User: The target is a PIN domain protein from Spirochaetota: MSFEIESKLLIQEQIKKGYFNLVWSFILDFENEENPYEDIKESVKNWKKISKEFVQPEDVIRIKANELRKKYGFGAKDSLHISCALYSQCDYLLTTDKKMIKKGLSLNHIKILNPIQFVAQMEEENDQ
The starting antibody Fv is: VH: QVQLQQPGAELVRPGASVKLSCKASGYTFTSYHMNWFKQRPDQGLEWIGRINPGTRVPHYNQKFKDKAILTVDRSSSTAYMQLSSLTSEDSAVYYCTRSDGGGSSGGALDYWGQGTSVTVSS VL: DVVMTQTPLSLPVSLGDQASISCRSSQTLSPDSFISIVHWYLQKPGQSPKLLIYKNSNRASGVPDRFSGSGSGTDFTLKISRVEAEDLGVYFCSQVLNYPYTFGGGTKLEIK

Predicted structure:
């Protein structure tokens, strides 16, 4: 619990320092607007404020998301998140959804990790 | 003004290695991917790979995974490509070029270095 | 790999003519792959490639409006409405949404 909280704060600081580019998407805005808890909604908006790119709807994104859902068995919202991340050529997609992380192992060009896994990955690369 | 500076030429012996540089200026180095291409005379452009200078994660064309190693030095805004076990097949012009990683440009390669001519000769 | 096939390989023109270059992309099947978005480049003799058109139809900064791109799916076209001497060189189409990134073989625009 506390370890995960520290990981998220570390990631935010790396983005603010310009080491990482955070990509935000139209799907993240949609999901946050559905959130009934105002304090959580505002916390999510703080992540958007530090993002450098915003992914708009594109036909190629929608087409890939449909394929991910129908042919490769990803959930509807997960398919949109993955499609946006692939389109933006992200190295990582961060989530706490364990099913999404497991299904993402079939992807060759993006790593789907939780924030704790991501921080551990970054520490290994720094040790090298 | 965006610039990608490459040395003009490198002469190397077969079997040796060479490390090509690409010094970036005029933009935030960690905000763009750096790509490398090979072009031989009367040949098309072959993508060797790209590296994200922020995450330092490379992606390689499978054809070049045992030939090329992509690295960056963020403090000097310089990308490097090391080519190993050189043969005459490696004689070419090598370009570095940046992309914004998708988004509004769709990953287009908007600025190119002038290229480094590598000649592998006995 | 996504293969980008350009036609013609050589395009002789008179100055002032309209020129049209075709690019066709193959498809690949993987969870990571997209249908193609095409970018167009011009490489003049002795120079690096320069971006002309991105995302099928958008002109890059400083590119004259005589250049236009169109197409979707697997078939894409670059048109030059009135060829000028500065337009001569080799034109490439490319895709970068799928790994590896691939370029067409090029179309040489030259004076007949």
Where does it sit?

Model: Binder residues carry VH or VL, numbered sequentially along each chain; unprefixed residues are the target's. CDR-H1 and CDR-H2 meet the loops around N21, Q89 and D91, plus strand residue Y92. CDR-L1 covers a helical patch including V60, K64 and Y87. All structures and outcomes here are computed by comparing predicted interfaces, not measured.

User: Label VH S31P + VH H59S + VL P31I as a predicted gain, loss or neutral for binding.

Model: A large predicted loss against the start, our first reference. There, the backbones of VH S31 and VL P31 hydrogen-bond to N21 and K64 respectively, and VH H59 rests against H109. The mutant cannot be placed reliably, so its contacts offer no explanation.

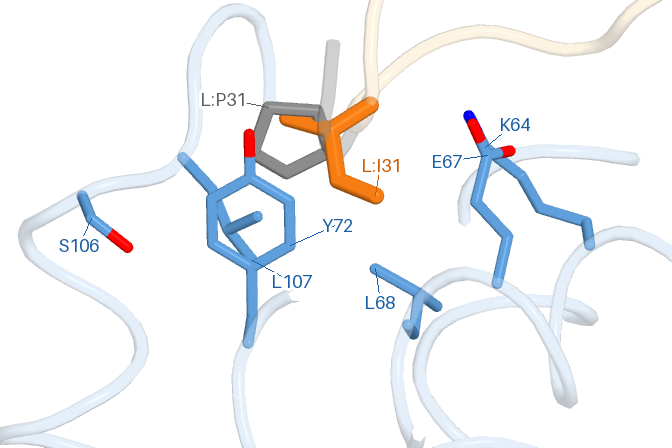
VL P31I near K64 and Y72, with the old side chain gray, the new one orange and target residues blue. Dashes in these pictures mark polar contacts in a single prediction; the discussion ignores those that don't recur across predictions.

User: With VH G101S + VL D32I, does the binder hold on any differently?

Model: Yes, it is predicted to lose hold. VH S101 in CDR-H3 trades a backbone hydrogen bond with Q89 for a bond to E53. VL I32 touches I63, giving up the aspartate's contacts along L107 to H109, and its neighbours lose bonds to K64.

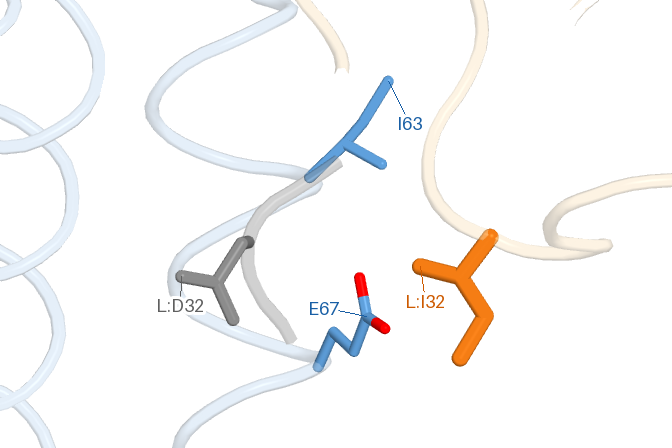
VL D32I near I63 and E67, with the old binder laid onto the new pose.

User: How does VH T55S + VH V57Y + VL S30A affect the bound state?

Model: The modelled bound state is destabilised. In CDR-H2, VH S55 keeps its D91 hydrogen bond and VH Y57 reaches K111, but both leave Y92. VL A30 preserves the backbone bond to K64. Uncovering the Y92 ring may be the cost.

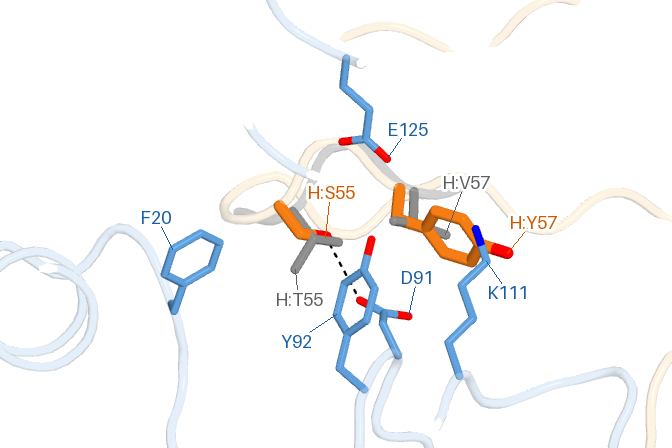
VH T55S + VH V57Y near F20, D91, Y92 and K111.

User: Is VH S31L + VH G106P a gain, a loss or neutral?

Model: A predicted gain, making this the reference. VH L31 keeps the backbone bond to N21 and adds packing against N21 and K52. VH P106 lies against Y87, which glycine only grazes. Both swaps plausibly bury more surface, and proline may stiffen CDR-H3, offsetting backbone bonds lost elsewhere.

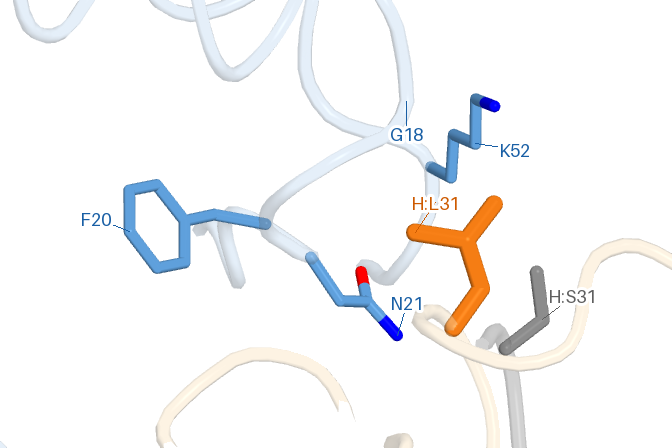
VH S31L near G18, N21 and K52.

User: Does VH G54S + VH P106G + VL L97V change the hold?

Model: Yes, the predicted hold is far weaker. The swaps remove the proline against Y87, shorten the leucine against V60 and add a side chain beside Y19 and F20. No dependable pose emerges, so the cause stays open.

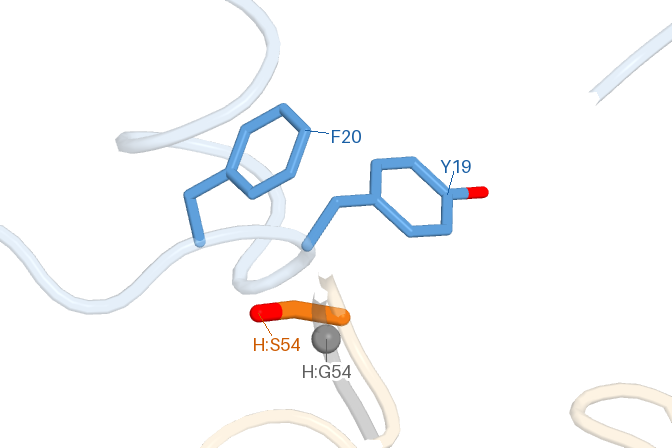
VH G54S near Y19 and F20.

User: What does VH G101L + VL D32H do to the bound state?

Model: It is essentially unaltered in the prediction, so the reference stays. VH L101 reaches N21 and V23, whereas glycine only skims S88 and Q89, but VL I35 loses V60, perhaps cancelling any benefit. Neither VL D32 nor VL H32 makes a lasting contact here.

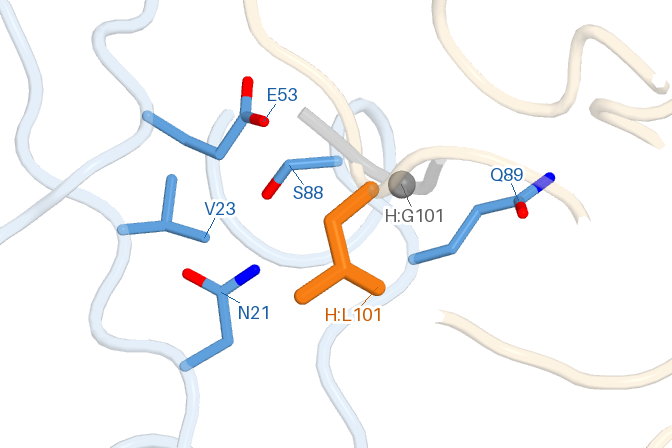
VH G101L near N21, V23, S88 and Q89.

User: How would you label VH T28I + VH P106F?

Model: A predicted loss. VH I28 drops a marginal contact with G18, while VH F106 still meets Y87. Elsewhere, VH H59 loses its bond to D91 and VL L97 leaves V60. A compact proline may fit better than a large aromatic ring, though that swap is not isolated.

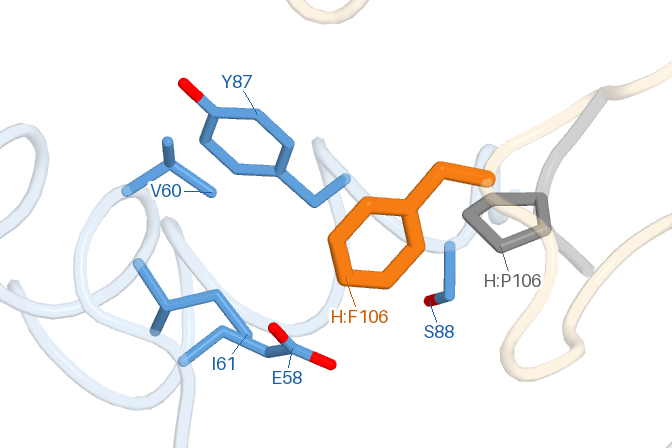
VH P106F near V60, Y87 and S88.

User: If we swap in VH N52Y + VL L97E + VL Y101K, is the hold different?

Model: Yes, it is expected to weaken greatly. VH Y52 bonds to the N21 backbone instead of D91. In CDR-L3, VL E97 gives up packing against V60, and VL K101 loses the hydrogen bond to Q89. Broken polar pairings and a charge beside nonpolar V60 could each contribute.

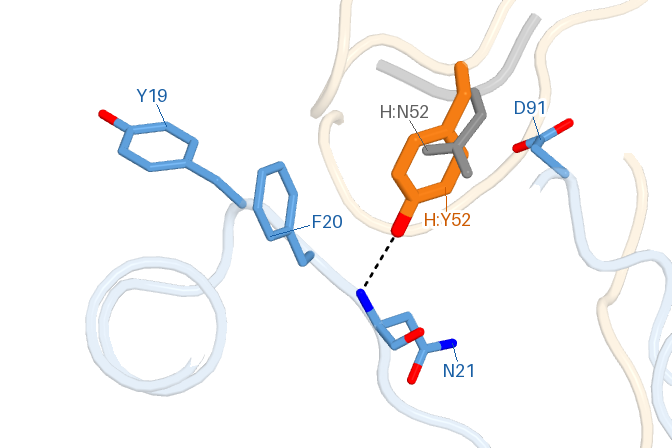
VH N52Y near N21 and D91.

User: How would you characterise the impact of VH G54N + VH T55S?

Model: The computed bound state is strongly destabilised. VH N54 gains contacts with F20 and the Y19 backbone, but VH S55 keeps only its D91 bond, losing threonine's packing against F20, D91 and Y92. The pose shifts, perhaps because that support is gone.

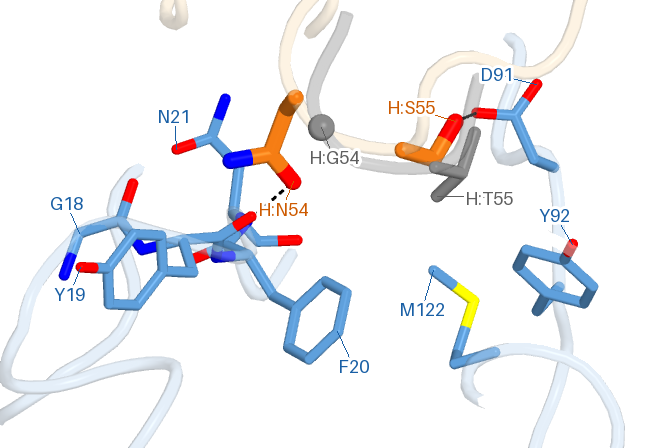
VH G54N + VH T55S near Y19, F20, D91 and Y92.

User: Gain, loss or neutral for VH G102N + VL I35P?

Model: A predicted gain, and the new reference. VH N102 settles against E53, which glycine hardly reaches. VL P35 keeps isoleucine's contacts with V60 and I63, while VL F34 picks up V60 and L86, and VL D32 bonds to Y72. Proline may shape CDR-L1 to this patch, but either swap could be responsible.

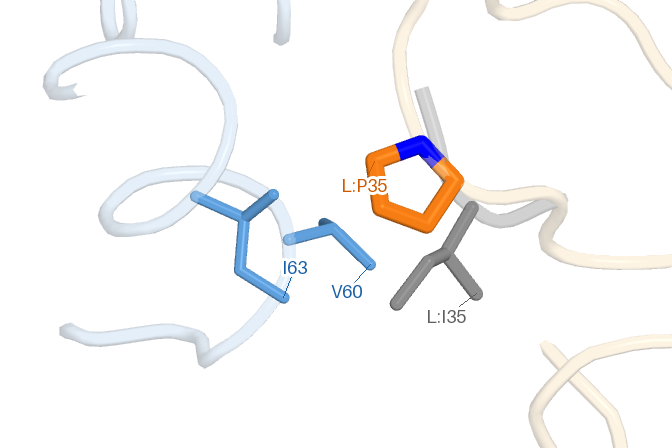
VL I35P near V60 and I63.

User: Does VH R50K + VH G54Y + VH H59N hold on differently?

Model: Yes, its modelled hold drops sharply. VH K50 loses arginine's bond and packing with Q89. VH N59 bonds to H109 but no longer to D91. VH Y54 reaches F20 and M122, which apparently cannot make up for the disturbed polar network.

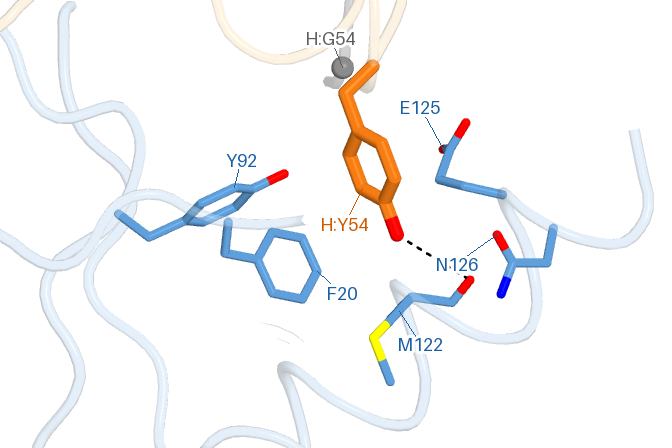
VH G54Y near F20 and M122, with the old binder laid onto the new pose.

User: What happens to the bound state with VH T30I + VH T55Y?

Model: It is predicted to be much less stable. VH I30, lacking a hydroxyl, loses the bond to the G18 backbone. VH Y55 keeps threonine's contacts and reaches M122, yet VH H33 and VH R50 let go of Q89. The bulky ring may change how VH sits.

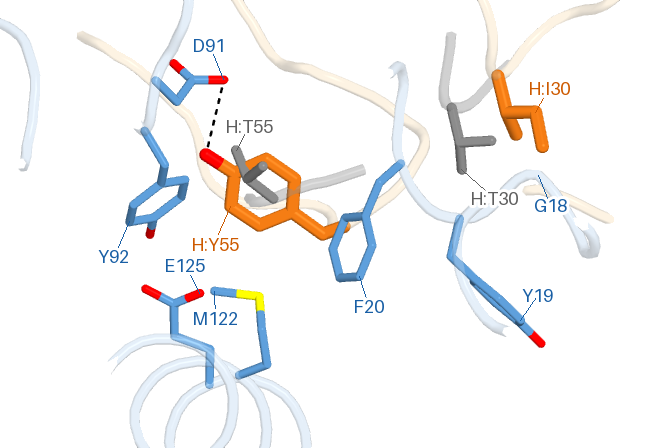
VH T30I + VH T55Y near G18, F20, Y92 and M122.

User: Which label fits VH R50Y + VL S33F?

Model: A large predicted loss. VH Y50 only brushes Q89 and D91, whereas arginine bonds to Q89. VL F33 gains a backbone bond to K64. Together with the lysine mutant, this suggests that arginine's reach and hydrogen-bond donors matter, though neither swap is made alone.

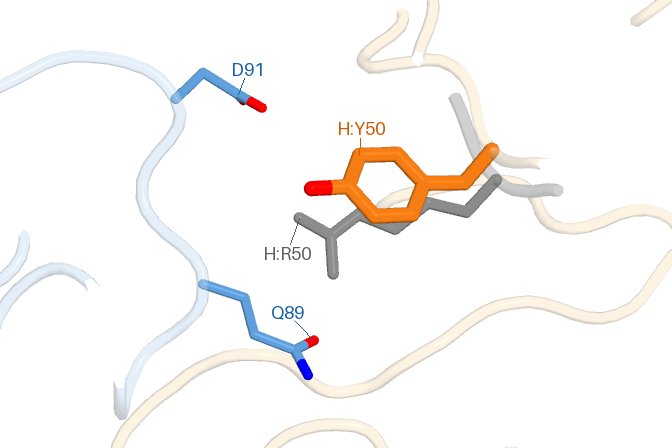
VH R50Y near Q89 and D91.

User: With VH G54S + VH T55P + VH G103A, does the hold change?

Model: Yes, it is predicted to hold on better, and becomes the reference. VH S54 bonds to the Y19 backbone. VH P55 gives up the D91 bond but covers M122 as well as F20 and Y92, while VH H33 and VH R50 engage D91. VH A103 trades a backbone bond to Y87 for packing against V55. VH G54S also appears in a far poorer mutant, so the accompanying swaps seem to matter.

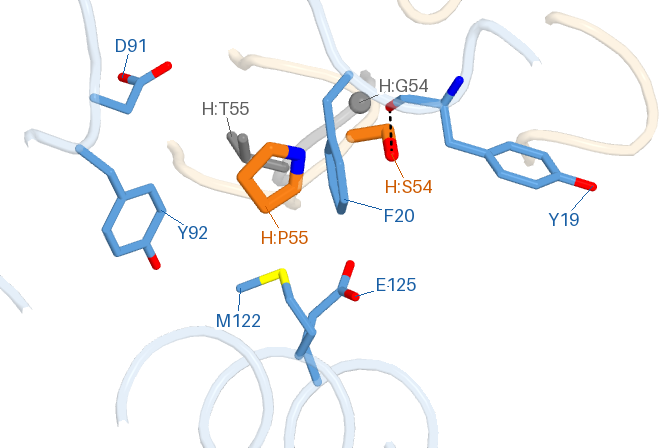
VH G54S + VH T55P near Y19, F20, Y92 and M122.

User: How does the bound state respond to VH S99T + VL D32I + VL N58K?

Model: Its predicted stability is about the same. VL I32 exchanges a K71 salt bridge and a Y72 hydrogen bond for packing against K64, L68 and Y72, possibly an even trade. Like the residues they replace, VH T99 only grazes Q89 and VL K58 has no consistent partner.

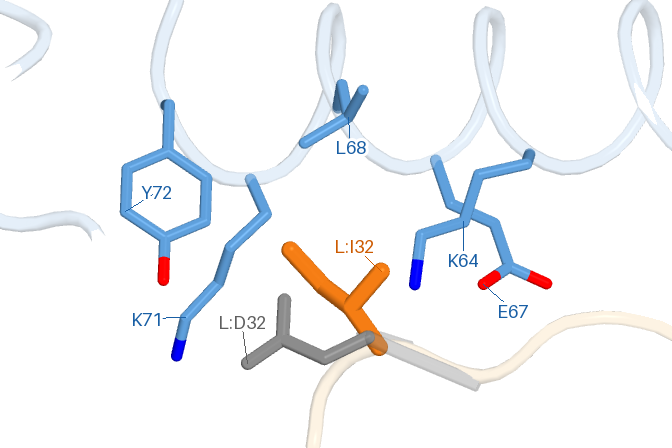
VL D32I near K64, L68, K71 and Y72.

User: Label VL L29E + VL D32I + VL S36I.

Model: Neutral, as predicted against the unchanged reference. VL positions 29 and 36 make no stable contact before or after. VL I32 keeps only the backbone bond to K64, suggesting that the aspartate's salt bridge is dispensable here.

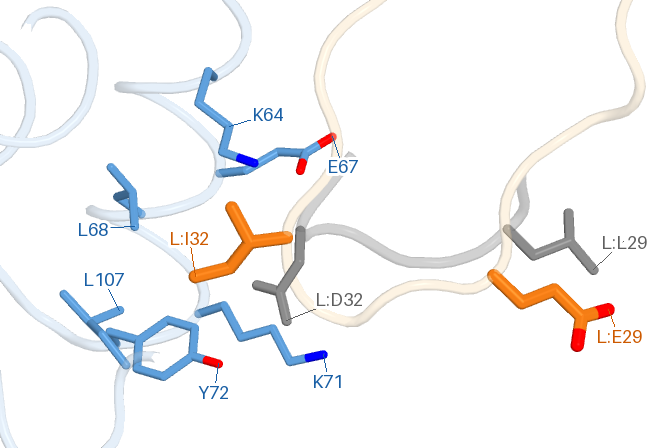
VL L29E + VL D32I with K64, K71, Y72 and L107.

User: Does VH S99T + VL D32I hold on any differently?

Model: Not really; the predicted hold is as before. VH T99 remains marginal at Q89, and VL I32 again replaces polar contacts with packing against K64, L68 and Y72. The earlier loss involving VL D32I may therefore reflect VH G101S or the different reference.

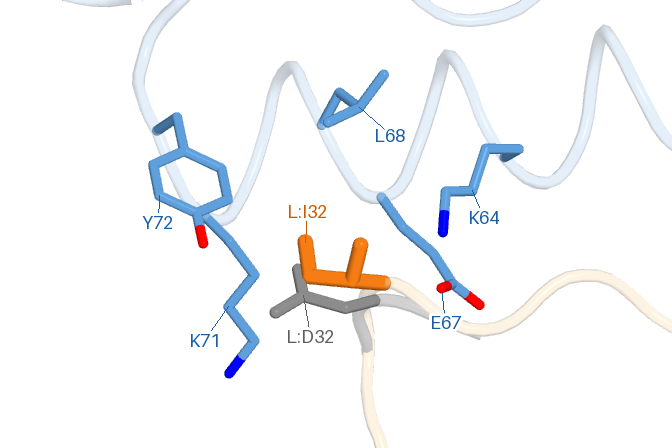
VL D32I beside K64, L68, K71 and Y72.

User: Which design is best overall, and what does this target want?

Model: The best carries VH S31L + VH G54S + VH T55P + VH G102N + VH G103A + VH G106P + VL I35P and is predicted to bind far better than the start: VH: QVQLQQPGAELVRPGASVKLSCKASGYTFTLYHMNWFKQRPDQGLEWIGRINPSPRVPHYNQKFKDKAILTVDRSSSTAYMQLSSLTSEDSAVYYCTRSDGNASSPGALDYWGQGTSVTVSS VL: DVVMTQTPLSLPVSLGDQASISCRSSQTLSPDSFPSIVHWYLQKPGQSPKLLIYKNSNRASGVPDRFSGSGSGTDFTLKISRVEAEDLGVYFCSQVLNYPYTFGGGTKLEIK

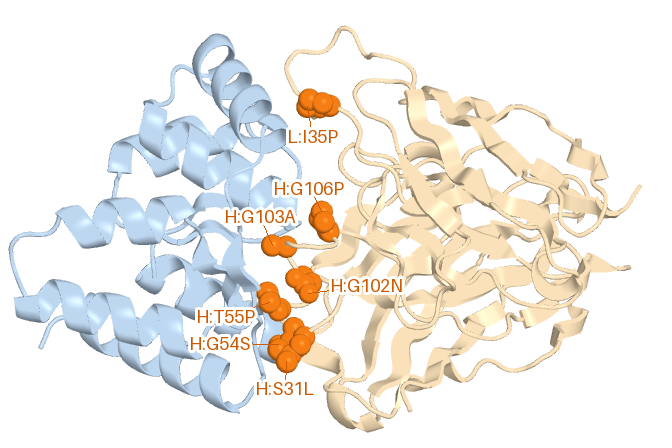
The whole final complex, with the target pale blue, the binder pale orange and side chains that differ from the start as orange spheres.

The predictions favor a polar centre, with VH H33, VH R50, VH N52, VH H59 and VL Y101 supplying hydrogen bonds around Q89 and D91. At its edge, they favor small hydroxyl side chains at VH 30 and VH 54 for the backbone of G18 and Y19.

Around that centre, they favor mostly compact nonpolar groups: VH L31 against N21 and K52, VH P55 against F20, Y92 and M122, VH A103 against V55, and VH P106 against Y87. VL F34 and VL P35 cover the V60 patch, while VL 32 tolerates aspartate or isoleucine in the best design.

Because the swaps come in groups, individual preferences are inferences. The predictions argue against replacing VH R50 or VH N52, putting serine or tyrosine at VH 55, removing the proline at VH 106, or introducing charges at VL 97 and VL 101.